Our target was a phage protein from Candidatus Falkowbacteria, or possibly one domain of it: MELKDVTKNLRSQTHYRLEQKFKRMMRTNPRYRNLDKENQKLIIDLIEHEKSKAVRGIKTSGFSVRKELYHLYQNRIKLGLTYNDLDQIKELLESFKD

We started from this antibody Fv, with its heavy chain (HC) and light chain (LC) each numbered sequentially: VH: DVQLQESGPSLVKPSQTLSLTCSVTGDSLGYRYVSWIRKFPGNRLEYMGYVFYSGSTYYNPSLKSRISITRDTSKNQYYLDLNSVTTEDTATYYCANSRLRYWGQGTLVTVSA VL: DIVLTQSPATLSVTPGNSVSLSCRASQSVDDDLHWYQQKSHESPRLLIKYATKLHSGIPSRFSGSGSGTDFTLSINSVETEDFGMYFCQQDDSPLWTFGGGTKLEIK

Backbone model:
């Protein structure tokens, strides 16, 4: 299970389902299973923050998206994310912009 | 690092609204929401709810008819309102960051006639 | 809701001795179980995160073990500064809940 599978259709996922998919990815994907648990929770919190905005219809500015991406890129290695993962997150966050 | 500080009245009359402010300073650790927790006499802790930076909230179901958690991102302040209080709401109230890693000092609120 | 049951309610110990505090969850919380210390007139302080991981700045005499439903906080060679309340807390699923606490006191 890859990050793109976890975040697919994020707008329609329940919080519980998102958490379960993320836990499954962390257990089964060799790339992520040695990731620090605090960093796992950080990734979940960031994704759920954007999901919460999408569910409430709160629009995301372009400046806000760039700021979040900058933070993720600066912490990529600590977070255990590839550049491809960050590209998927970028595409997701940009889908919430207006 | 993150620092949190609660403020508000220490005495509230029954049936009134308890209103508290959490002021957050310091560098963000990637956390985007603030939680409220209270400790009753007798040392029982109760999670009350959180508000995300976006304004989205989660409330303890036992409080959801009476609780409101809001924020003002320009002031980096987070607010707790608890309506229709009784003496059973007497507690020390804390705010904490995401995942409860850092807590404020706490503020004792007494509900008394 | 997930109930966390801590035992014993009070634990009396002579400084220098070692102790173990128990927390049991009513259903599995995986390793999403955290331990806090609260001394009189202070706010809670995180000791152990994710059942076993020592939080930054916490003395190595503190350790945690367990997963699923049964968890233990151990203090090797208790010091006088360790007396106070200890709480477990789970954030596996909403509502997030706390144990009833264990009071560690001088014997």

Everything you will hear, structures and mutation effects alike, came from computer prediction, with nothing measured at the bench.

We began with HC F52D, which was predicted to strengthen contact with the target. In CDR-H2, Phe52 had rested against the target's His49. Aspartate made a hydrogen bond to that histidine instead, and the pose shifted. A histidine ring can donate a hydrogen bond, so a carboxylate may have been the more suitable partner. This became the working design.

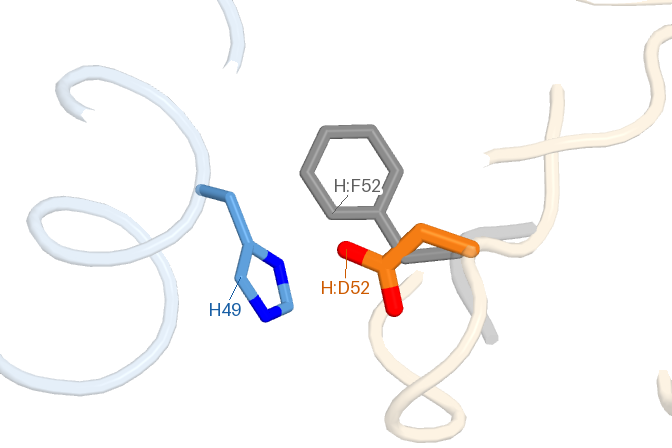
HC F52D beside target His49, with the old binder laid onto the new pose, the old side chain in gray, the new in orange and the target in blue. Here and below, any dashes link polar atoms that lie close in one sampled model; only those that persist from model to model count as bonds in the text.

Round two combined HC D52E, S54T and R101K with LC D92N, and this binder likely ranked far below the working design. HC Asp52 and Ser54 had hydrogen-bonded to target His49, while HC Arg101 and LC Asp92 had formed salt bridges with target Glu38 and Lys23. Now no reliable pose emerged. Each substitution looked conservative, but together they altered reach, shape and charge, and we could not single out a culprit.

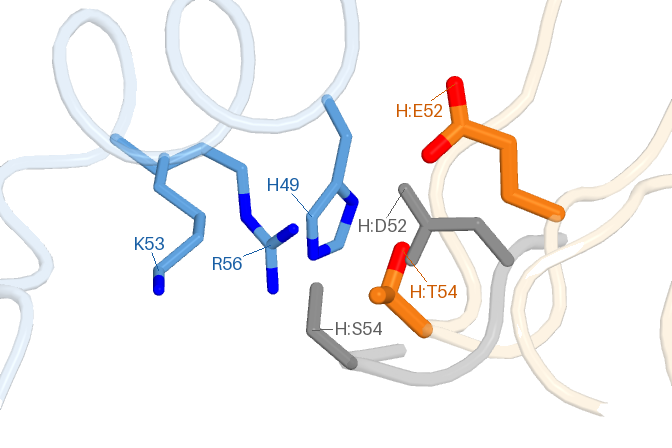
HC S54T and D52E with target His49, Lys53 and Arg56.

When LC K49E was modeled, the complex was greatly destabilized. This framework lysine had only grazed the target's Glu38, yet with glutamate there the binder could not be placed with confidence. Putting a negative charge beside another probably caused repulsion, so even a light contact can matter.

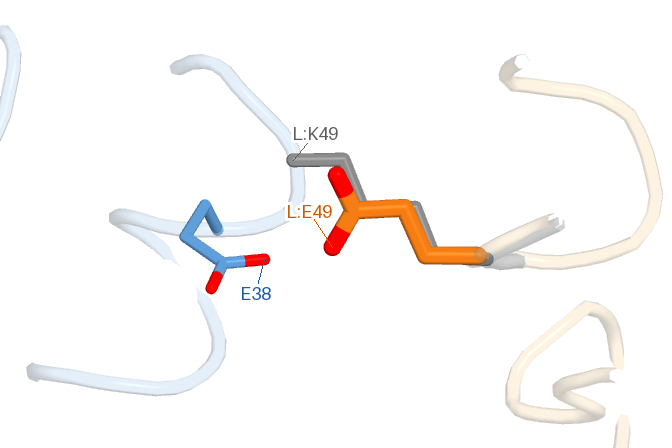
LC K49E near target Glu38, with the variant laid onto the earlier pose.

Next came HC R99Y, which was expected to weaken contact sharply. Arg99, in CDR-H3, had formed a salt bridge with target Asp45 while lying against target Lys41, despite their like charges. Tyrosine left the pose uncertain. The pairing with Asp45 apparently outweighed any repulsion, and a neutral ring could not replace it.

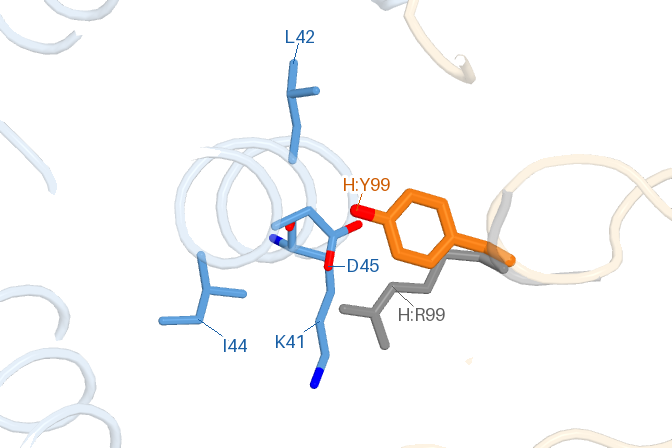
HC R99Y among target Lys41, Leu42, Ile44 and Asp45, with the variant laid onto the earlier pose.

With HC R101Y, further along that loop, the binder likely fell far below the working design. The salt bridge to target Glu38 was no longer possible, and no dependable pose remained. Arginine's charged, flat tip suits a carboxylate, which plausibly explained the cost of removing it.

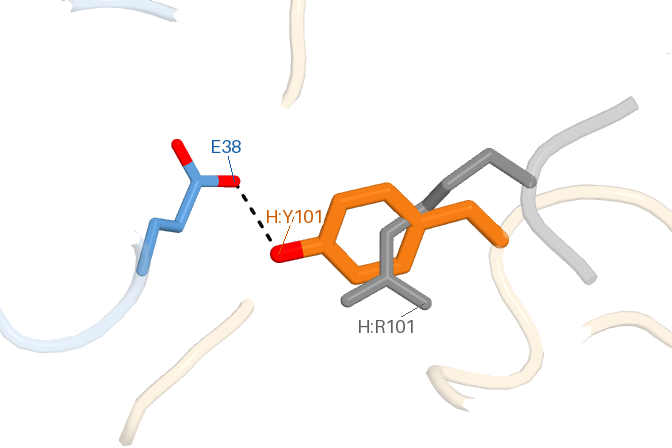
HC R101Y beside target Glu38.

Modeling LC D92E destabilized the complex. Asp92, in CDR-L3, had paired with target Lys23. Glutamate kept the charge and added just one methylene, but the pose became uncertain, suggesting that the position of the charge mattered too.

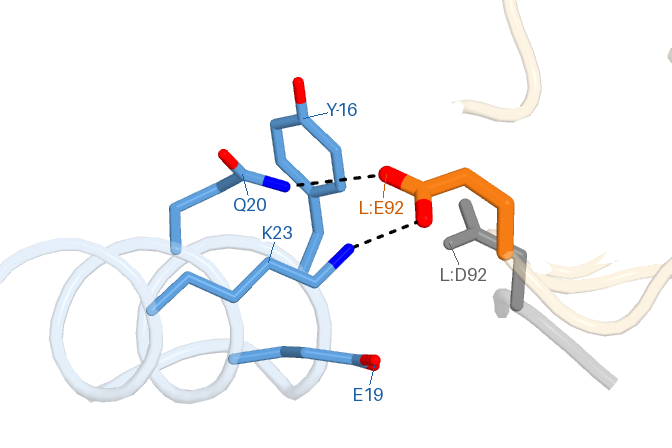
LC D92E with target Tyr16, Glu19, Gln20 and Lys23.

In round seven, HC S28T was predicted to leave contact about unchanged. The CDR-H1 serine had brushed target Asn75, and threonine made no consistent contact. There seemed little to gain or lose at this edge, so we kept serine.

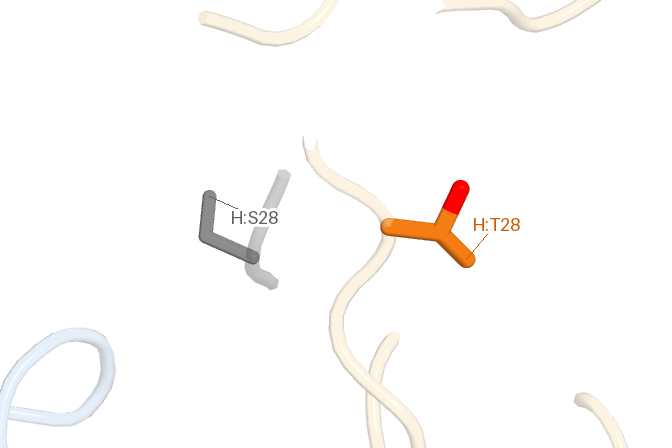
HC S28T, with the old binder laid onto the new pose and no target residue close enough to draw.

With LC P94R, the binder likely ranked far above the working design. The CDR-L3 proline had leaned on target His15. Arginine formed salt bridges with target Glu19, Asp45 and Glu48, packed against Glu48, and added a hydrogen bond to Glu19 involving the backbone. New packing also appeared between HC Tyr31 and target Leu72, HC Tyr58 and target His15, and LC Asp92 and target Lys23. A long, positive side chain seemed to satisfy an acidic patch that proline could not. We carried this mutation forward.

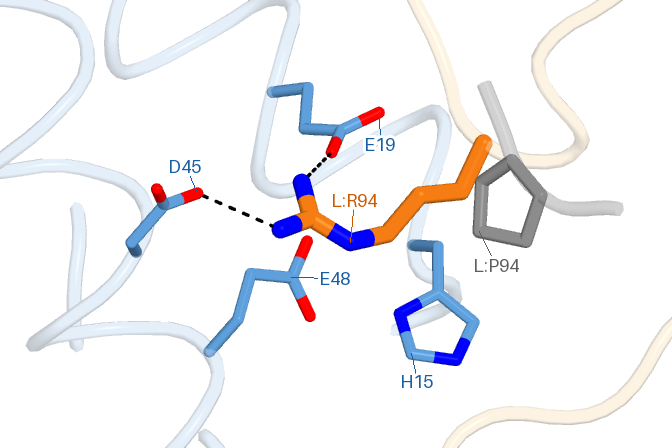
LC P94R with target His15, Glu19, Asp45 and Glu48.

Applying LC D92F was expected to weaken contact. Aspartate had both packed and paired with target Lys23, whereas phenylalanine only skimmed Lys23 and Glu19. Nearby, LC Arg94 gained a hydrogen bond to target His15 but lost its bonds to Glu19, and HC Tyr58 came off His15. Taken with the glutamate result, this pointed to a need for a short acid.

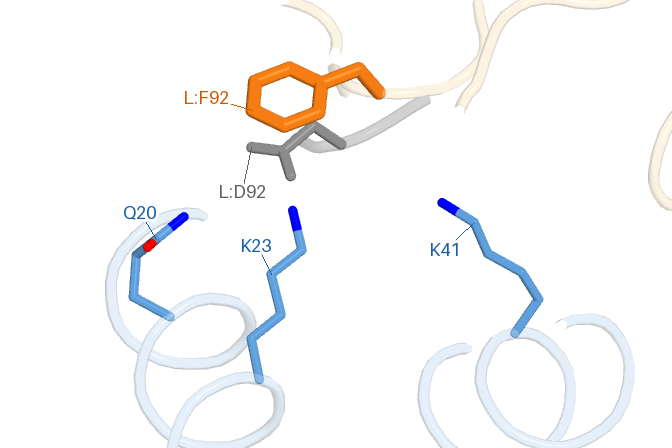
LC D92F with target Gln20, Lys23 and Lys41.

When HC L29N and Y31F were modeled together with LC D92Y and S93G, the complex was strongly destabilized. HC Tyr31 had packed against target Leu46, Glu68, His71 and Leu72, and hydrogen-bonded to the Glu68 backbone. Phenylalanine, lacking the hydroxyl, kept only the packing on Glu68 and Leu72. LC Tyr92 lay against target Lys23 without a salt bridge. HC Asn29 gave up a faint contact with target Leu79, as did LC Gly93 with target Tyr16, Glu19 and Gln20. Elsewhere, HC Ser56 lost its hydrogen bond to target Arg56, HC Tyr58 its packing, and LC Arg94 its backbone bond. The blame could not be divided among the mutations.

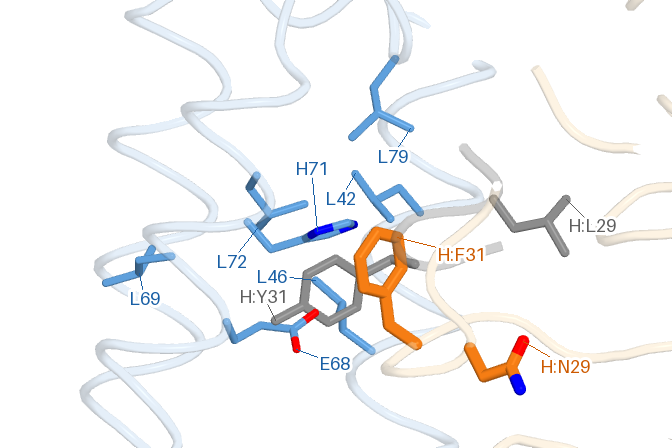
HC Y31F and L29N with nearby target residues including Leu46, Glu68, His71, Leu72 and Leu79.

With LC R94Y, the binder likely ranked below the working design. Tyrosine made only glancing contact with target Glu19, so the salt bridges to the acidic patch were gone, along with the packing that had arrived elsewhere with arginine. A new salt bridge from HC Arg32 to target Glu68 did not compensate. Size alone apparently could not stand in for charge.

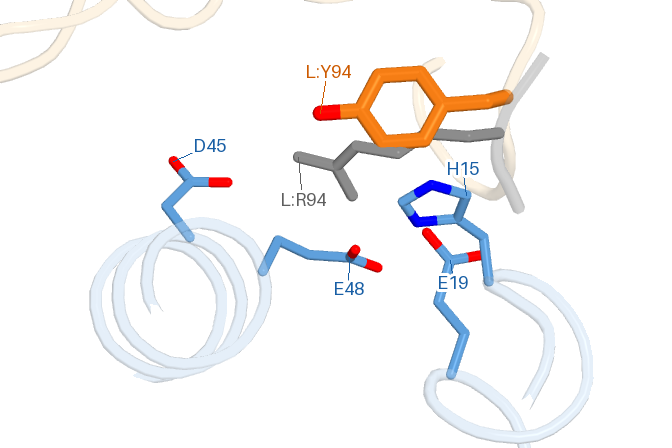
LC R94Y with target His15, Glu19, Asp45 and Glu48.

Round twelve tried HC R99K, which was predicted to weaken contact severely. Arginine had bridged to target Asp45 and packed on Lys41, and lysine gave no trustworthy pose. Since both lysine and tyrosine fared poorly, the site probably depended on arginine's reach and broad guanidinium group as well as its charge.

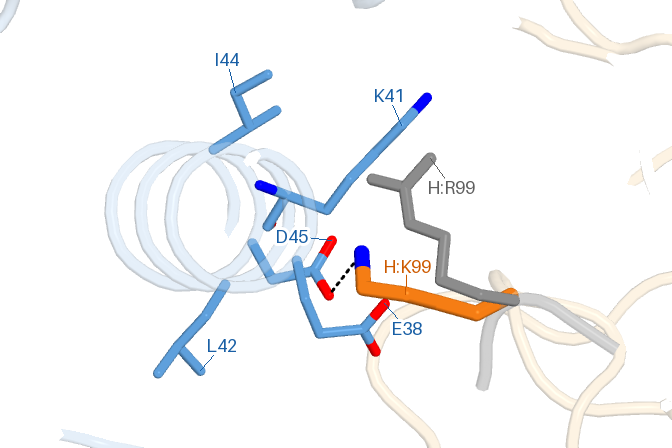
HC R99K with target Glu38, Lys41, Leu42, Ile44 and Asp45.

When HC Y33R, S54D and S56L were modeled along with LC V29I, the complex was stabilized. HC Arg33, in CDR-H1, kept tyrosine's packing on target Asp45 and turned its hydrogen bond into a salt bridge. HC Asp54 hydrogen-bonded to target His49, which serine had by then been only grazing. HC Leu56 traded a hydrogen bond to target Arg56 for packing across His49, Ser52 and Arg56. LC position 29 had no lasting target contact before or after. There were losses too: the packing of HC Tyr58 and LC Asp92, and the backbone bond of LC Arg94. The HC changes made chemical sense, but none was tested alone, and the whole set entered the working design.

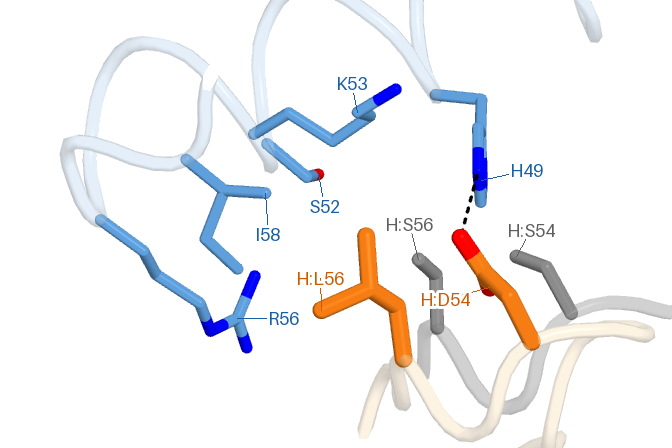
HC S56L and S54D with target His49, Ser52, Lys53, Arg56 and Ile58.

With HC D27S, Y31N and D54F plus LC R94T, the binder likely ranked far below that new working design. HC Ser27 lost aspartate's salt bridge to target Lys78, and HC Asn31 lost tyrosine's packing on target His71. HC Phe54 lay against target His49 in place of a hydrogen bond. LC Arg94 had by now been bonding and packing with target His15 and pairing with Glu48, whereas threonine merely brushed Glu19. HC Arg33 and Tyr53 also stopped packing on target Asp45 and His49, respectively. Any of these losses could have contributed.

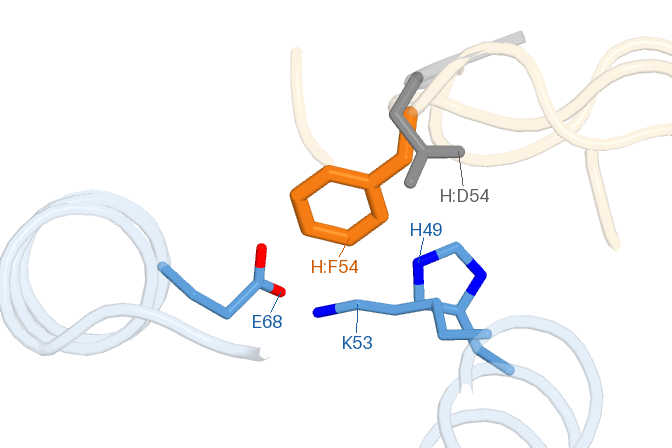
HC D54F with target His49, Lys53 and Glu68.

HC R99K then returned in this newer background, where it was expected to weaken contact, though less drastically. Lysine paired with target Glu38, abandoning arginine's contacts with Asp45 and Lys41. HC Thr57 gained a backbone hydrogen bond to target Arg56, but HC Leu29 and Arg33 lost their packing on target Leu79 and Asp45. A salt bridge to a different partner did not appear to be an equal trade.

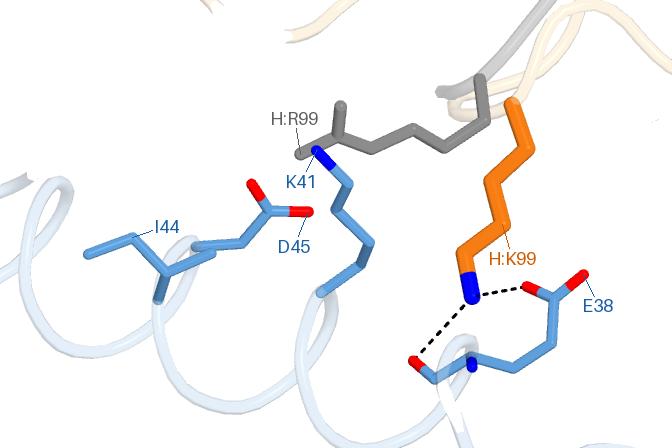
HC R99K with target Glu38, Lys41, Ile44 and Asp45.

When LC D31Y was modeled, the complex was essentially unaffected. In CDR-L1, tyrosine packed against target Lys37 where aspartate had formed a salt bridge. LC Asp30 and Lys49 also lost their salt bridges to target Lys23 and Glu38. A ring can lie along a lysine's hydrocarbon chain, though the contacts did not fully explain why these losses cost so little. Aspartate stayed.

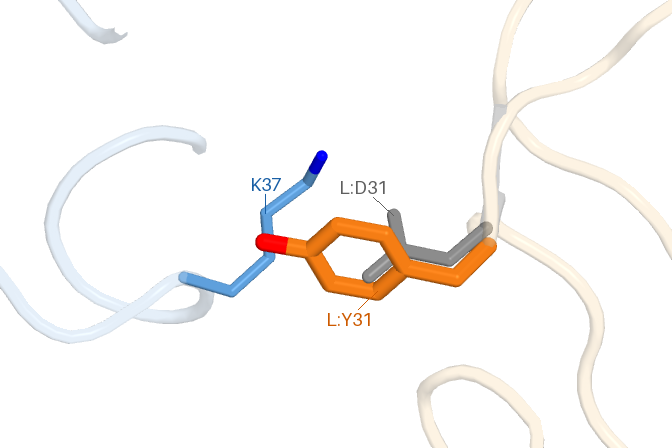
LC D31Y beside target Lys37.

With LC D30E, next door, the binder likely ranked alongside the working design. The longer acid switched its salt bridge from target Lys23 to target Arg27, and HC Leu29 slipped off target Leu79. Having another basic partner within reach may have made this position forgiving. We did not adopt the change.

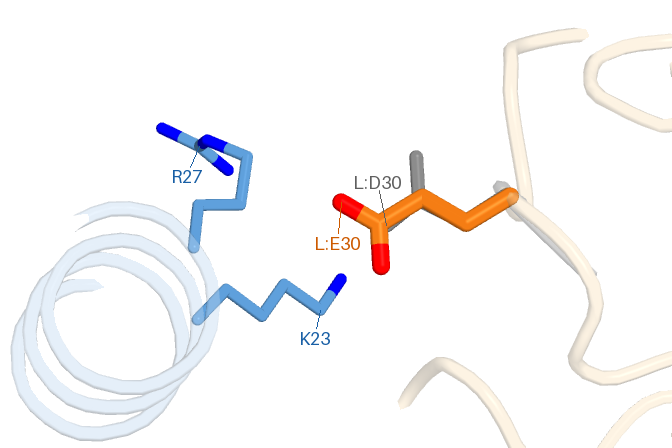
LC D30E with target Lys23 and Arg27.

The best design overall was therefore the one from round thirteen, carrying HC Y33R, F52D, S54D and S56L with LC V29I and P94R. It was predicted to bind far better than the start, with moderate confidence in its interface. Its sequence was: VH: DVQLQESGPSLVKPSQTLSLTCSVTGDSLGYRRVSWIRKFPGNRLEYMGYVDYDGLTYYNPSLKSRISITRDTSKNQYYLDLNSVTTEDTATYYCANSRLRYWGQGTLVTVSA VL: DIVLTQSPATLSVTPGNSVSLSCRASQSIDDDLHWYQQKSHESPRLLIKYATKLHSGIPSRFSGSGSGTDFTLSINSVETEDFGMYFCQQDDSRLWTFGGGTKLEIK

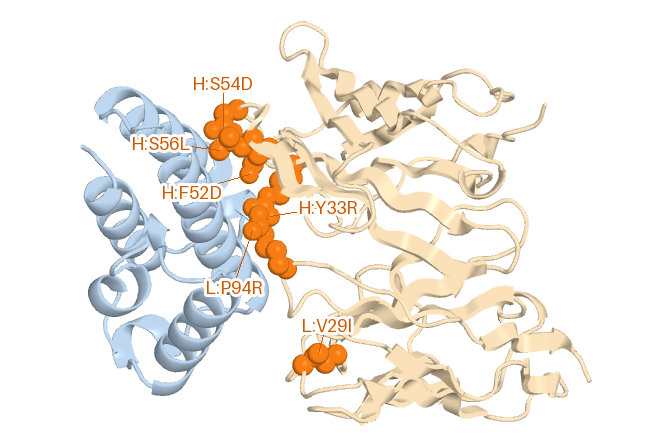
The final complex, with the target in pale blue, the binder in pale orange and the side chains that differ from the start as orange spheres.

So what did this target want? Above all, the predictions favored arginines facing its acidic residues: HC Arg99 at Asp45, HC Arg101 at Glu38, and LC Arg94 at Glu48 and the neighboring His15. They favored short acids at HC 52, for target His49, and at LC 92, for target Lys23. HC Arg33, Asp54 and Leu56 added a salt bridge, a hydrogen bond and packing along the same target helix, though they were supported only as a group with LC Ile29. LC Asp32, Tyr50 and Asp91, never varied, covered the target's Lys37, Glu38 and Lys41, while HC 28, LC 30 and LC 31 tolerated the substitutions tried.

The predictions argued against an acid at LC 49 beside target Glu38, and against aromatic rings in place of the key charges. They also warned against assuming that matching charge was enough, since lysine at HC 99 and glutamate at LC 92 both fell short.